# A minibinder against PtsN

The target was the PTS IIA-like nitrogen-regulatory protein PtsN from Sebaldella.

Target sequence: MREIDKDLIFINMNFENKSELFGFIADELKKRNYVTDTYEEAVNKREEKFPTGFQLKNINIAMPHADPVNSRADKLVVLTLEKPVEFQNAEDKGMIGVNIVFGLVFHNRDKHIDYLMRLSNLIQDSGKLEKIKKSVTKDEIYDLLDETFK

Starting binder: SSKIPVMLLKALMEQEGFEFKDATERFKIAKKFLKKNPKLVKLLKELLKLPYSDKKNEEKILKEIRKILKEAKKKYEKSNSKYSPEAFDIIVN

This is the structural model for those sequences.
């Protein structure tokens, strides 16, 4: 899948908060010219207004994104976190500790729906999420995602 | 679970130009719309069950969902009502 790039898979990352995490993602995307200079501010502001934290059975995730005007490519960023990072729950105002972040980068609006449909298959399978969280190589995560999204 | 259809509906409503005061309002409206629209629930669940390669049926189902959302949005515009959970109840009843 062209949107999945091993160079955008980051394992056992450590961040104090979601803003530090967004800064890291933005820097990695900007140096690859996948986003504009406005991306970091836009994703932070959108997450504050429309949180993406998603509480699941064993693994909590977040799916941060910005409006398409802030992107130059369609890419999926994957972060596994050594320690949970606090995000607001999308369904209420409670806080949750997120274990995996799927950064949705899209310049085509149809790609946003496409990511959500693909991720829905993944997040319904707690075994796959646990495998991703326990992965020690980028290849393990890439192969699992490539197989799941066929 | 009901979490995933709500997640998908929120994104589709945004794409159709629905505007919400905040995330709490968006969630309440999306949940209420699903509760009162069994056809929409069925379409979203069918969409989520499709094989990734079945783009023809994906496009067909998305077209039906977008038609439902466009009709709901038009009712708001004709009523000159600001978007709210209470106004949305009027539109879907």
């Amino acid at each position: 899948m062209r949107e999945i790039d091993k160079d955008l898979i980051f394992i056992n990352m450590n961040f104090e908060n979601k803003s530090e995490l967004f800064g890291f993602i933005a820097d990695e995307l900007k140096k690859r010219n996948y986003v504009t200079d406005t991306y970091e501010e836009a994703v932070n502001k959108r997450e504050e207004k429309f949180p993406t934290g998603f509480q699941l059975k064993n693994i909590n995730i977040a799916m941060p994104h910005a409006d398409p005007v802030n992107s130059r490519a369609d890419k999926l960023v994957v972060l596994t976190l050594e320690k949970p990072v606090e995000f607001q729950n999308a369904e209420d105002k409670g806080m949750i500790g997120v274990n995996i972040v799927f950064g949705l980068v899209f310049h085509n609006r149809d790609k946003h729906i496409d990511y959500l449909m693909r991720l829905s298959n993944l997040i319904q399978d707690s075994g796959k999420l646990e495998k991703i969280k326990k992965s020690v190589t980028k290849d393990e995560i890439y192969d699992l995602l490539d197989e799941t999204f066929k | 679970s009901s979490k995933i259809p709500v997640m998908l509906l929120k994104a589709l409503m945004e794409q159709e130009g629905f505007e919400f005061k905040d995330a709490t309002e968006r969630f309440k409206i999306a949940k209420k719309f699903l509760k009162k629209n069994p056809k929409l629930v069925k379409l979203l669940k069918e969409l989520l069950k499709l094989p990734y390669s079945d783009k023809k049926n994906e496009e067909k189902i998305l077209k039906e969902i977008r038609k439902i959302l466009k009709e709901a949005k038009k009712k708001y515009e004709k009523s000159n009502s600001k978007y709210s959970p209470e106004a949305f109840d009027i539109i879907v009843n």

Every structure and outcome here came from computational prediction, and none from an experiment.

## Around the target's F50 and I113

We began with A23G, in the binder's second helix, where alanine rested against the target's F50. Predicted affinity increased. The glycine formed a backbone-to-backbone hydrogen bond with the target's K49, and the binder's D22 gained a salt bridge to K93. Removing the methyl group probably let the chains approach more closely. This design became the baseline.

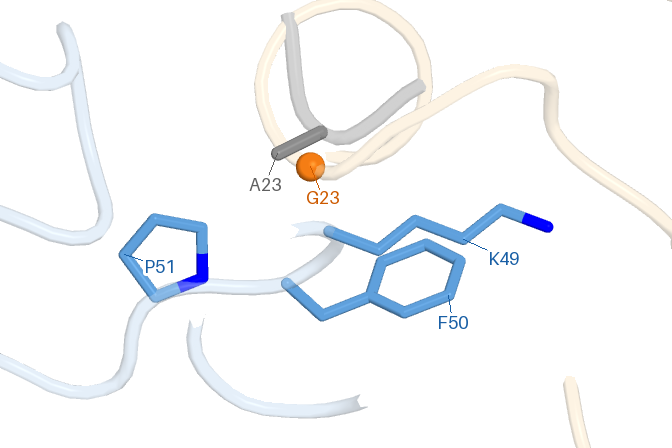
A23G beside the target's K49, F50 and P51, with the old side chain gray, the new one orange and target residues blue. In every panel, a dashed line is a polar contact in that particular model; the text goes by what most predictions agree on, which may be fewer bonds.

Next came L62K, in the fourth helix, replacing a leucine that only grazed the target's I113. The substitution was predicted to be tolerated. Lysine brushed I113 and M117, so the position seemed too peripheral for a charge to matter. We kept the baseline.

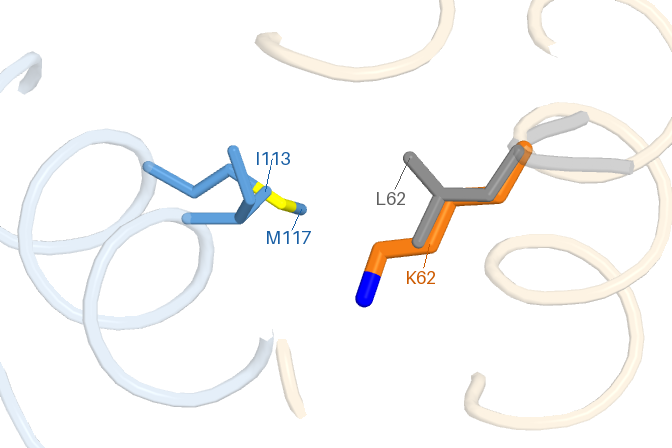
L62K near the target's I113 and M117.

R26A shortened a second-helix arginine that lay against the target's F50, close to the like-charged R46. Predicted affinity held steady, and the baseline stood. Alanine hardly reached F50, but the binder's F20 now met that ring. This contact and relief from repulsion may have offset the lost packing.

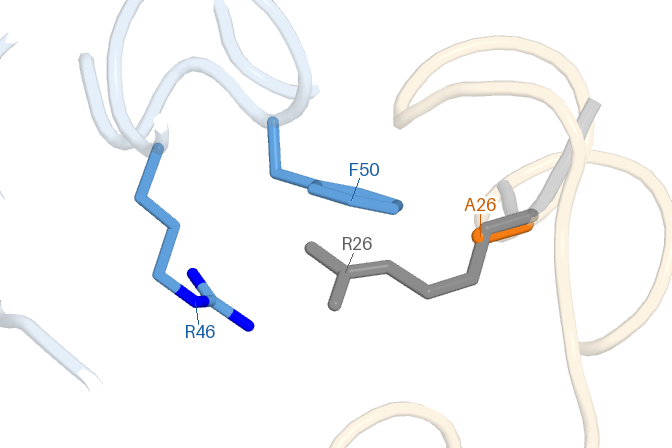
R26A with the target's R46 and F50.

## The target's R46, R109 and R118

The next design combined E14R and E16D in the first helix. E14 had formed a salt bridge with the target's R46, near the acidic D67, while E16 skimmed R109. By the model, this design was far less likely to bind, and it was dropped. R14 paired with D67 but pressed against the positive R46, D16 made no lasting contact, and the D22–K93 bridge disappeared. Charge reversal beside R46 was a plausible cause, although neither substitution was tried alone.

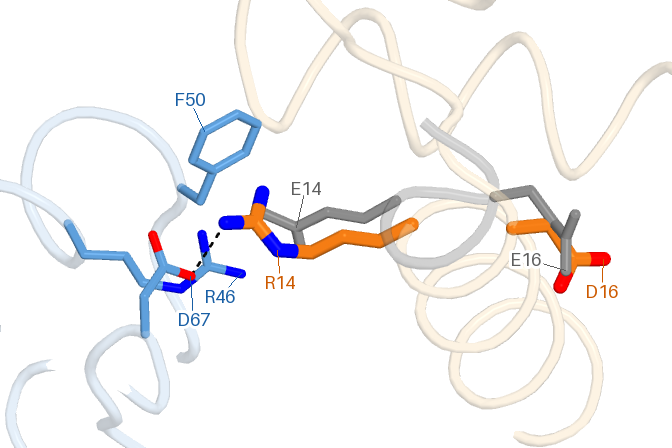
The E14R and E16D design, with the target's R46, F50 and D67.

Y52K changed a loop tyrosine that hydrogen-bonded to the target's N121 and leaned on R118, F149 and K150. Predicted affinity was essentially unchanged, as was the baseline. Lysine lost the hydrogen bond and brought positive charge near R118, yet kept the same packing partners. Its long aliphatic stem apparently stood in for the ring.

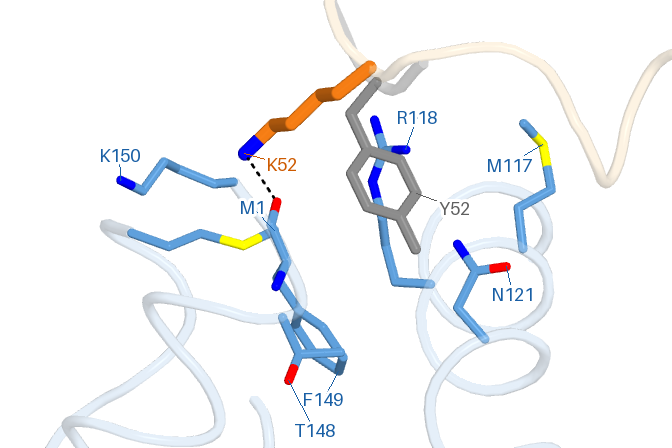
Y52K among target residues including R118, N121, F149 and K150.

Back in the first helix, Q15I replaced a glutamine that hydrogen-bonded to the backbone of the target's R109 and lay along R109 and I113. This was predicted to be severely damaging and was discarded. The model could not place the binder reliably, so the new contacts were unknown. Isoleucine has no side-chain hydrogen-bond donor, which suggested that the polar link mattered.

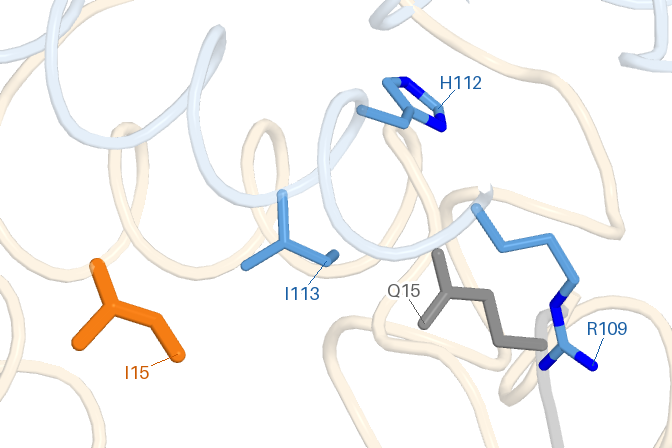
Q15I overlaid on the baseline's pose, beside the target's R109, H112 and I113.

We then saw L47W together with Y52K. In the third helix, L47 had contacted the target's M117, while Y52 sat by R118, N121, F149 and K150. Predicted affinity decreased, so the baseline remained. Tryptophan spanned I113 and M117, and K52 hydrogen-bonded to the F149 backbone, but the distant D22–K93 bridge was lost. Since Y52K alone had been tolerated, the bulky tryptophan, or the combination, may have shifted the binder.

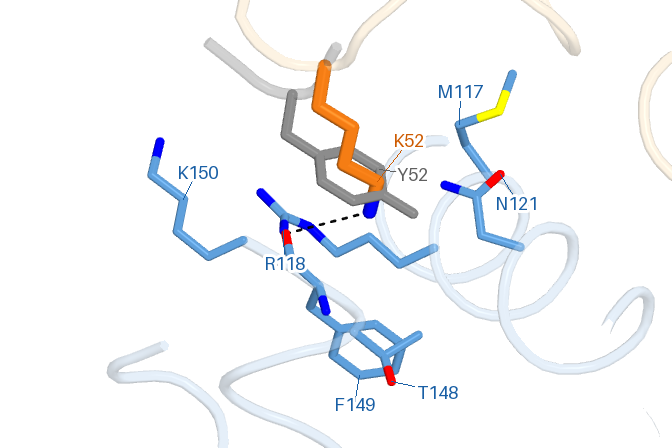
Y52K in the design with L47W, near target residues including M117, R118 and F149.

## The target's K93 and I113

D22Y replaced the loop aspartate that paired with the target's K93. The substitution was computed to be strongly unfavorable and was not kept. Tyrosine made only glancing contact with K49 and F50, and the binder's K3 and M7 lost contact with F54 and L116, respectively. A neutral ring could not replace the salt bridge, which may have helped position the binder.

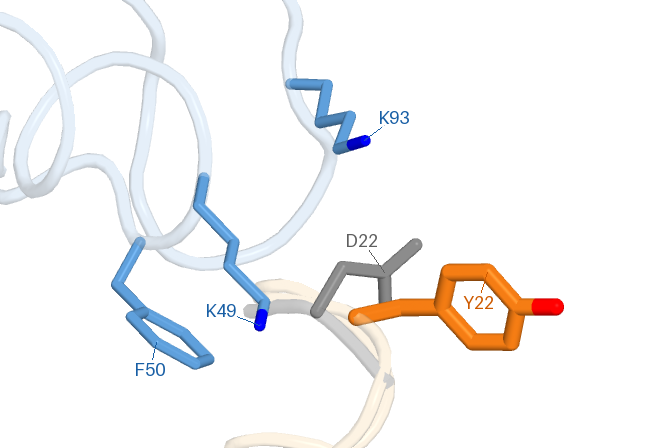
D22Y with the target's K49, F50 and K93.

L62I revisited the leucine at the fringe of the target's I113. Predicted affinity stayed about level, and we kept the baseline. Isoleucine touched I113 just as lightly, again suggesting that this position contributed little.

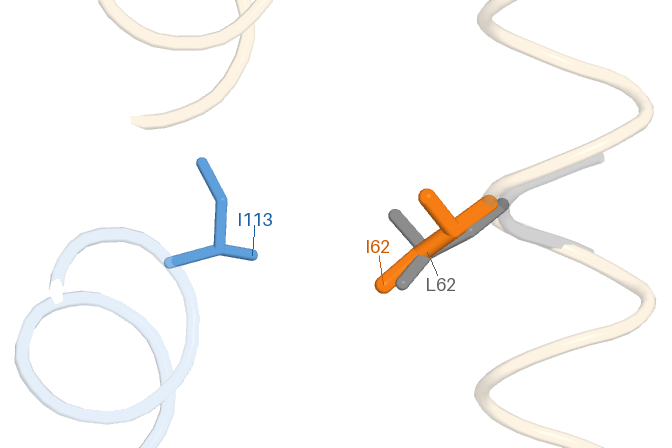
L62I beside the target's I113.

## Along the binder's first helix

I4P and Q15N arrived together. I4 had nestled against the target's F54, I123 and Q124, while Q15 had contacted R109 and I113. The pair was predicted to be advantageous and became the baseline. Proline lay against S120 and Q124, and asparagine preserved a hydrogen bond to the R109 backbone. The binder's M7 also reached S120, and F20 met F50. Proline often fits a helix's first turn, and the two shorter side chains may have let this helix settle differently, but neither could be credited alone.

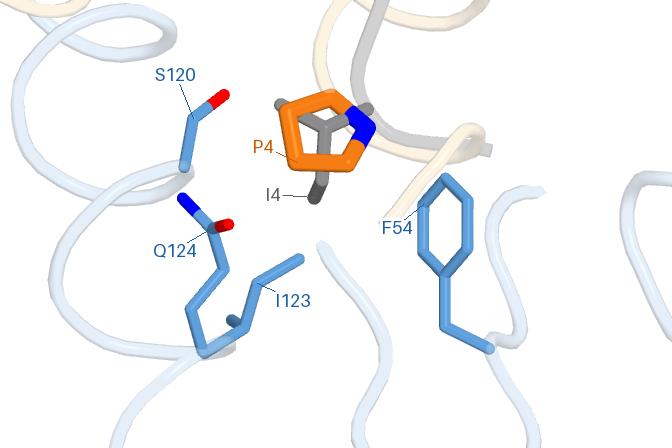
I4P with the target's F54, S120, I123 and Q124.

K3L removed a lysine that contacted the target's L56 and formed a salt bridge with E91. The model found this design about as likely to bind, so the baseline stayed. Leucine turned to F54, while the binder's K31 took over the pairing with E91. These gains perhaps balanced the lost bridge and M7's lost contacts with L116 and S120.

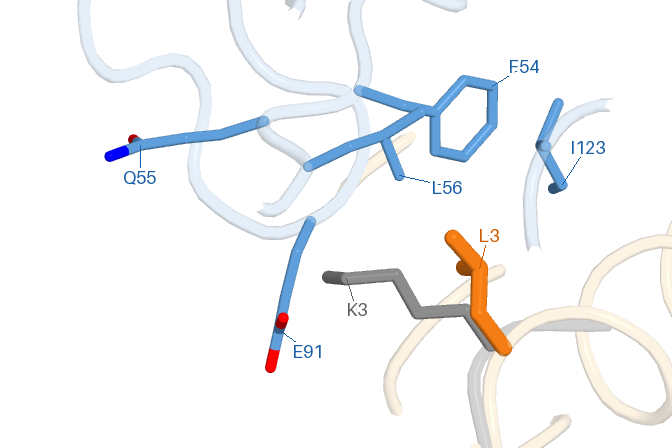
K3L near target residues including F54, L56 and E91.

The following design paired N15H with L48Y. N15 had hydrogen-bonded to the backbone of the target's R109, and L48, in the third helix, had just reached M117, S120 and N121. Predicted affinity fell sharply, and both were set aside. Histidine hydrogen-bonded to D110 instead of R109. Tyrosine bonded to Q124 and lay against S120, which the binder's P4 no longer contacted. The lost backbone bond echoed Q15I, but crowding by tyrosine was also possible.

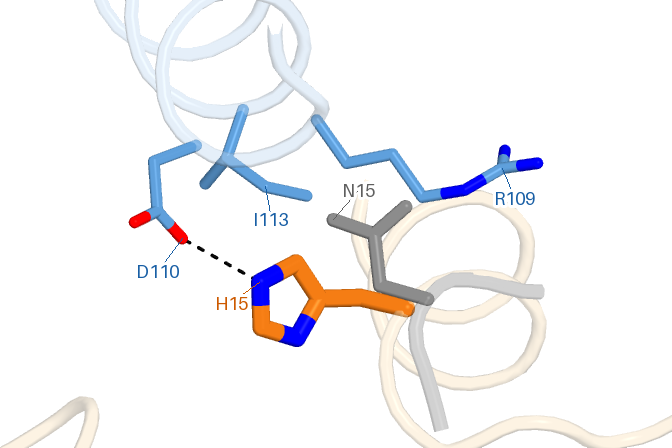
N15H beside the target's R109, D110 and I113.

## The target's E91 to K93 stretch

K3L returned alongside T24V. K3 had engaged the target's L56 and E91, while T24, in the second helix, had lightly brushed K93. The combination was predicted to be tolerated, without displacing the baseline. L3 again met F54, K31 again paired with E91, and valine rested on D92 and K93. The result resembled K3L alone, so valine seemed to add little.

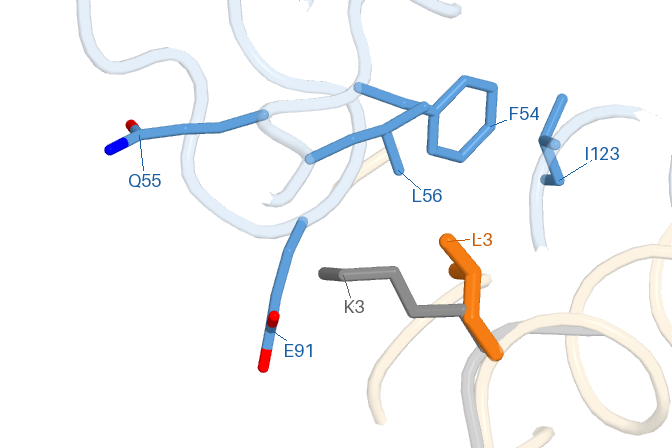
K3L in the design with T24V, near target residues including F54, L56 and E91.

T24V was then combined with E58Q. T24 had been at the edge of the target's K93, and E58, in the fourth helix, had lain against M117 near the like-charged D114. Predicted affinity showed no clear change, and the baseline held. Valine again contacted D92 and K93, while glutamine removed the charge opposition but scarcely reached M117. Small gains and losses may have cancelled.

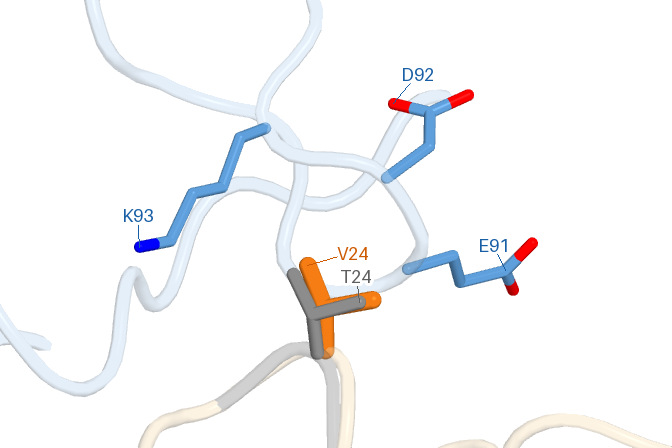
T24V beside the target's E91, D92 and K93.

D22W put tryptophan in place of the aspartate paired with the target's K93. Predicted affinity decreased steeply, and the substitution was rejected. Tryptophan found no stable partner, the binder's M7 lost L116 and S120, and F20 left F50. As with tyrosine, the likely problem was exchanging a small charged residue for a large neutral one.

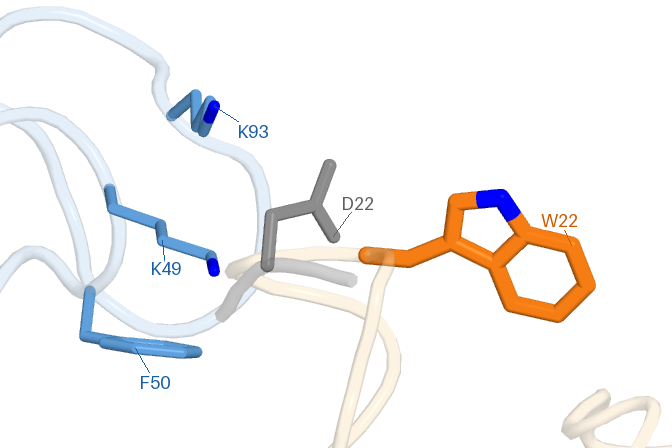
D22W with the target's K49, F50 and K93.

## What the target wants

The best design carried A23G, I4P and Q15N. Its interface was modelled with confidence, and it was predicted to be far more likely to bind than the starting binder.

Final binder: SSKPPVMLLKALMENEGFEFKDGTERFKIAKKFLKKNPKLVKLLKELLKLPYSDKKNEEKILKEIRKILKEAKKKYEKSNSKYSPEAFDIIVN

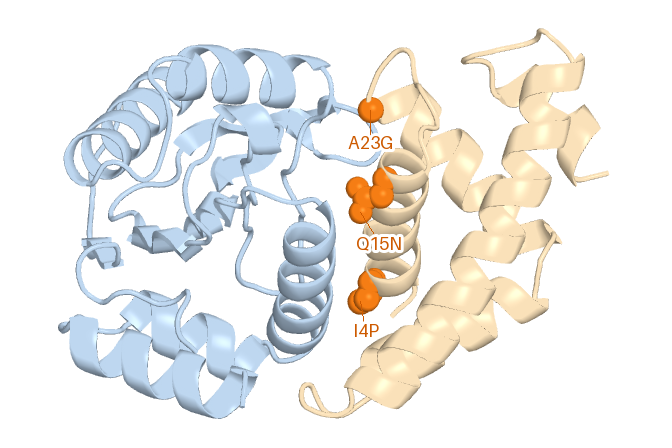
The final complex, with the target pale blue, the binder pale orange and the side chains that differ from the start as orange spheres.

The predictions favored glycine at binder position 23, close to the K49 backbone, and aspartate at 22, facing K93. At 15 they favored an amide side chain that could bond to the R109 backbone, with asparagine doing well alongside proline at 4. They also supported keeping E14 opposite R46, though that evidence came from a double substitution.

Around these polar contacts, the binder's M7, L8, L12 and L47 covered a hydrophobic surface formed by the target's F54, M63, I113, L116 and M117. The binder's K55 and R66 paired with D114 and D110. Of these binder residues, only L47 was varied, so their roles rested mainly on the modelled structure. Positions 3, 24, 26, 52, 58 and 62 accepted the substitutions tried with little predicted effect when no other positions changed.

The predictions argued most clearly against large aromatics at 22 and isoleucine at 15. Arginine at 14, histidine at 15 and bulky rings at 47 or 48 also warranted caution, though each appeared only with another substitution.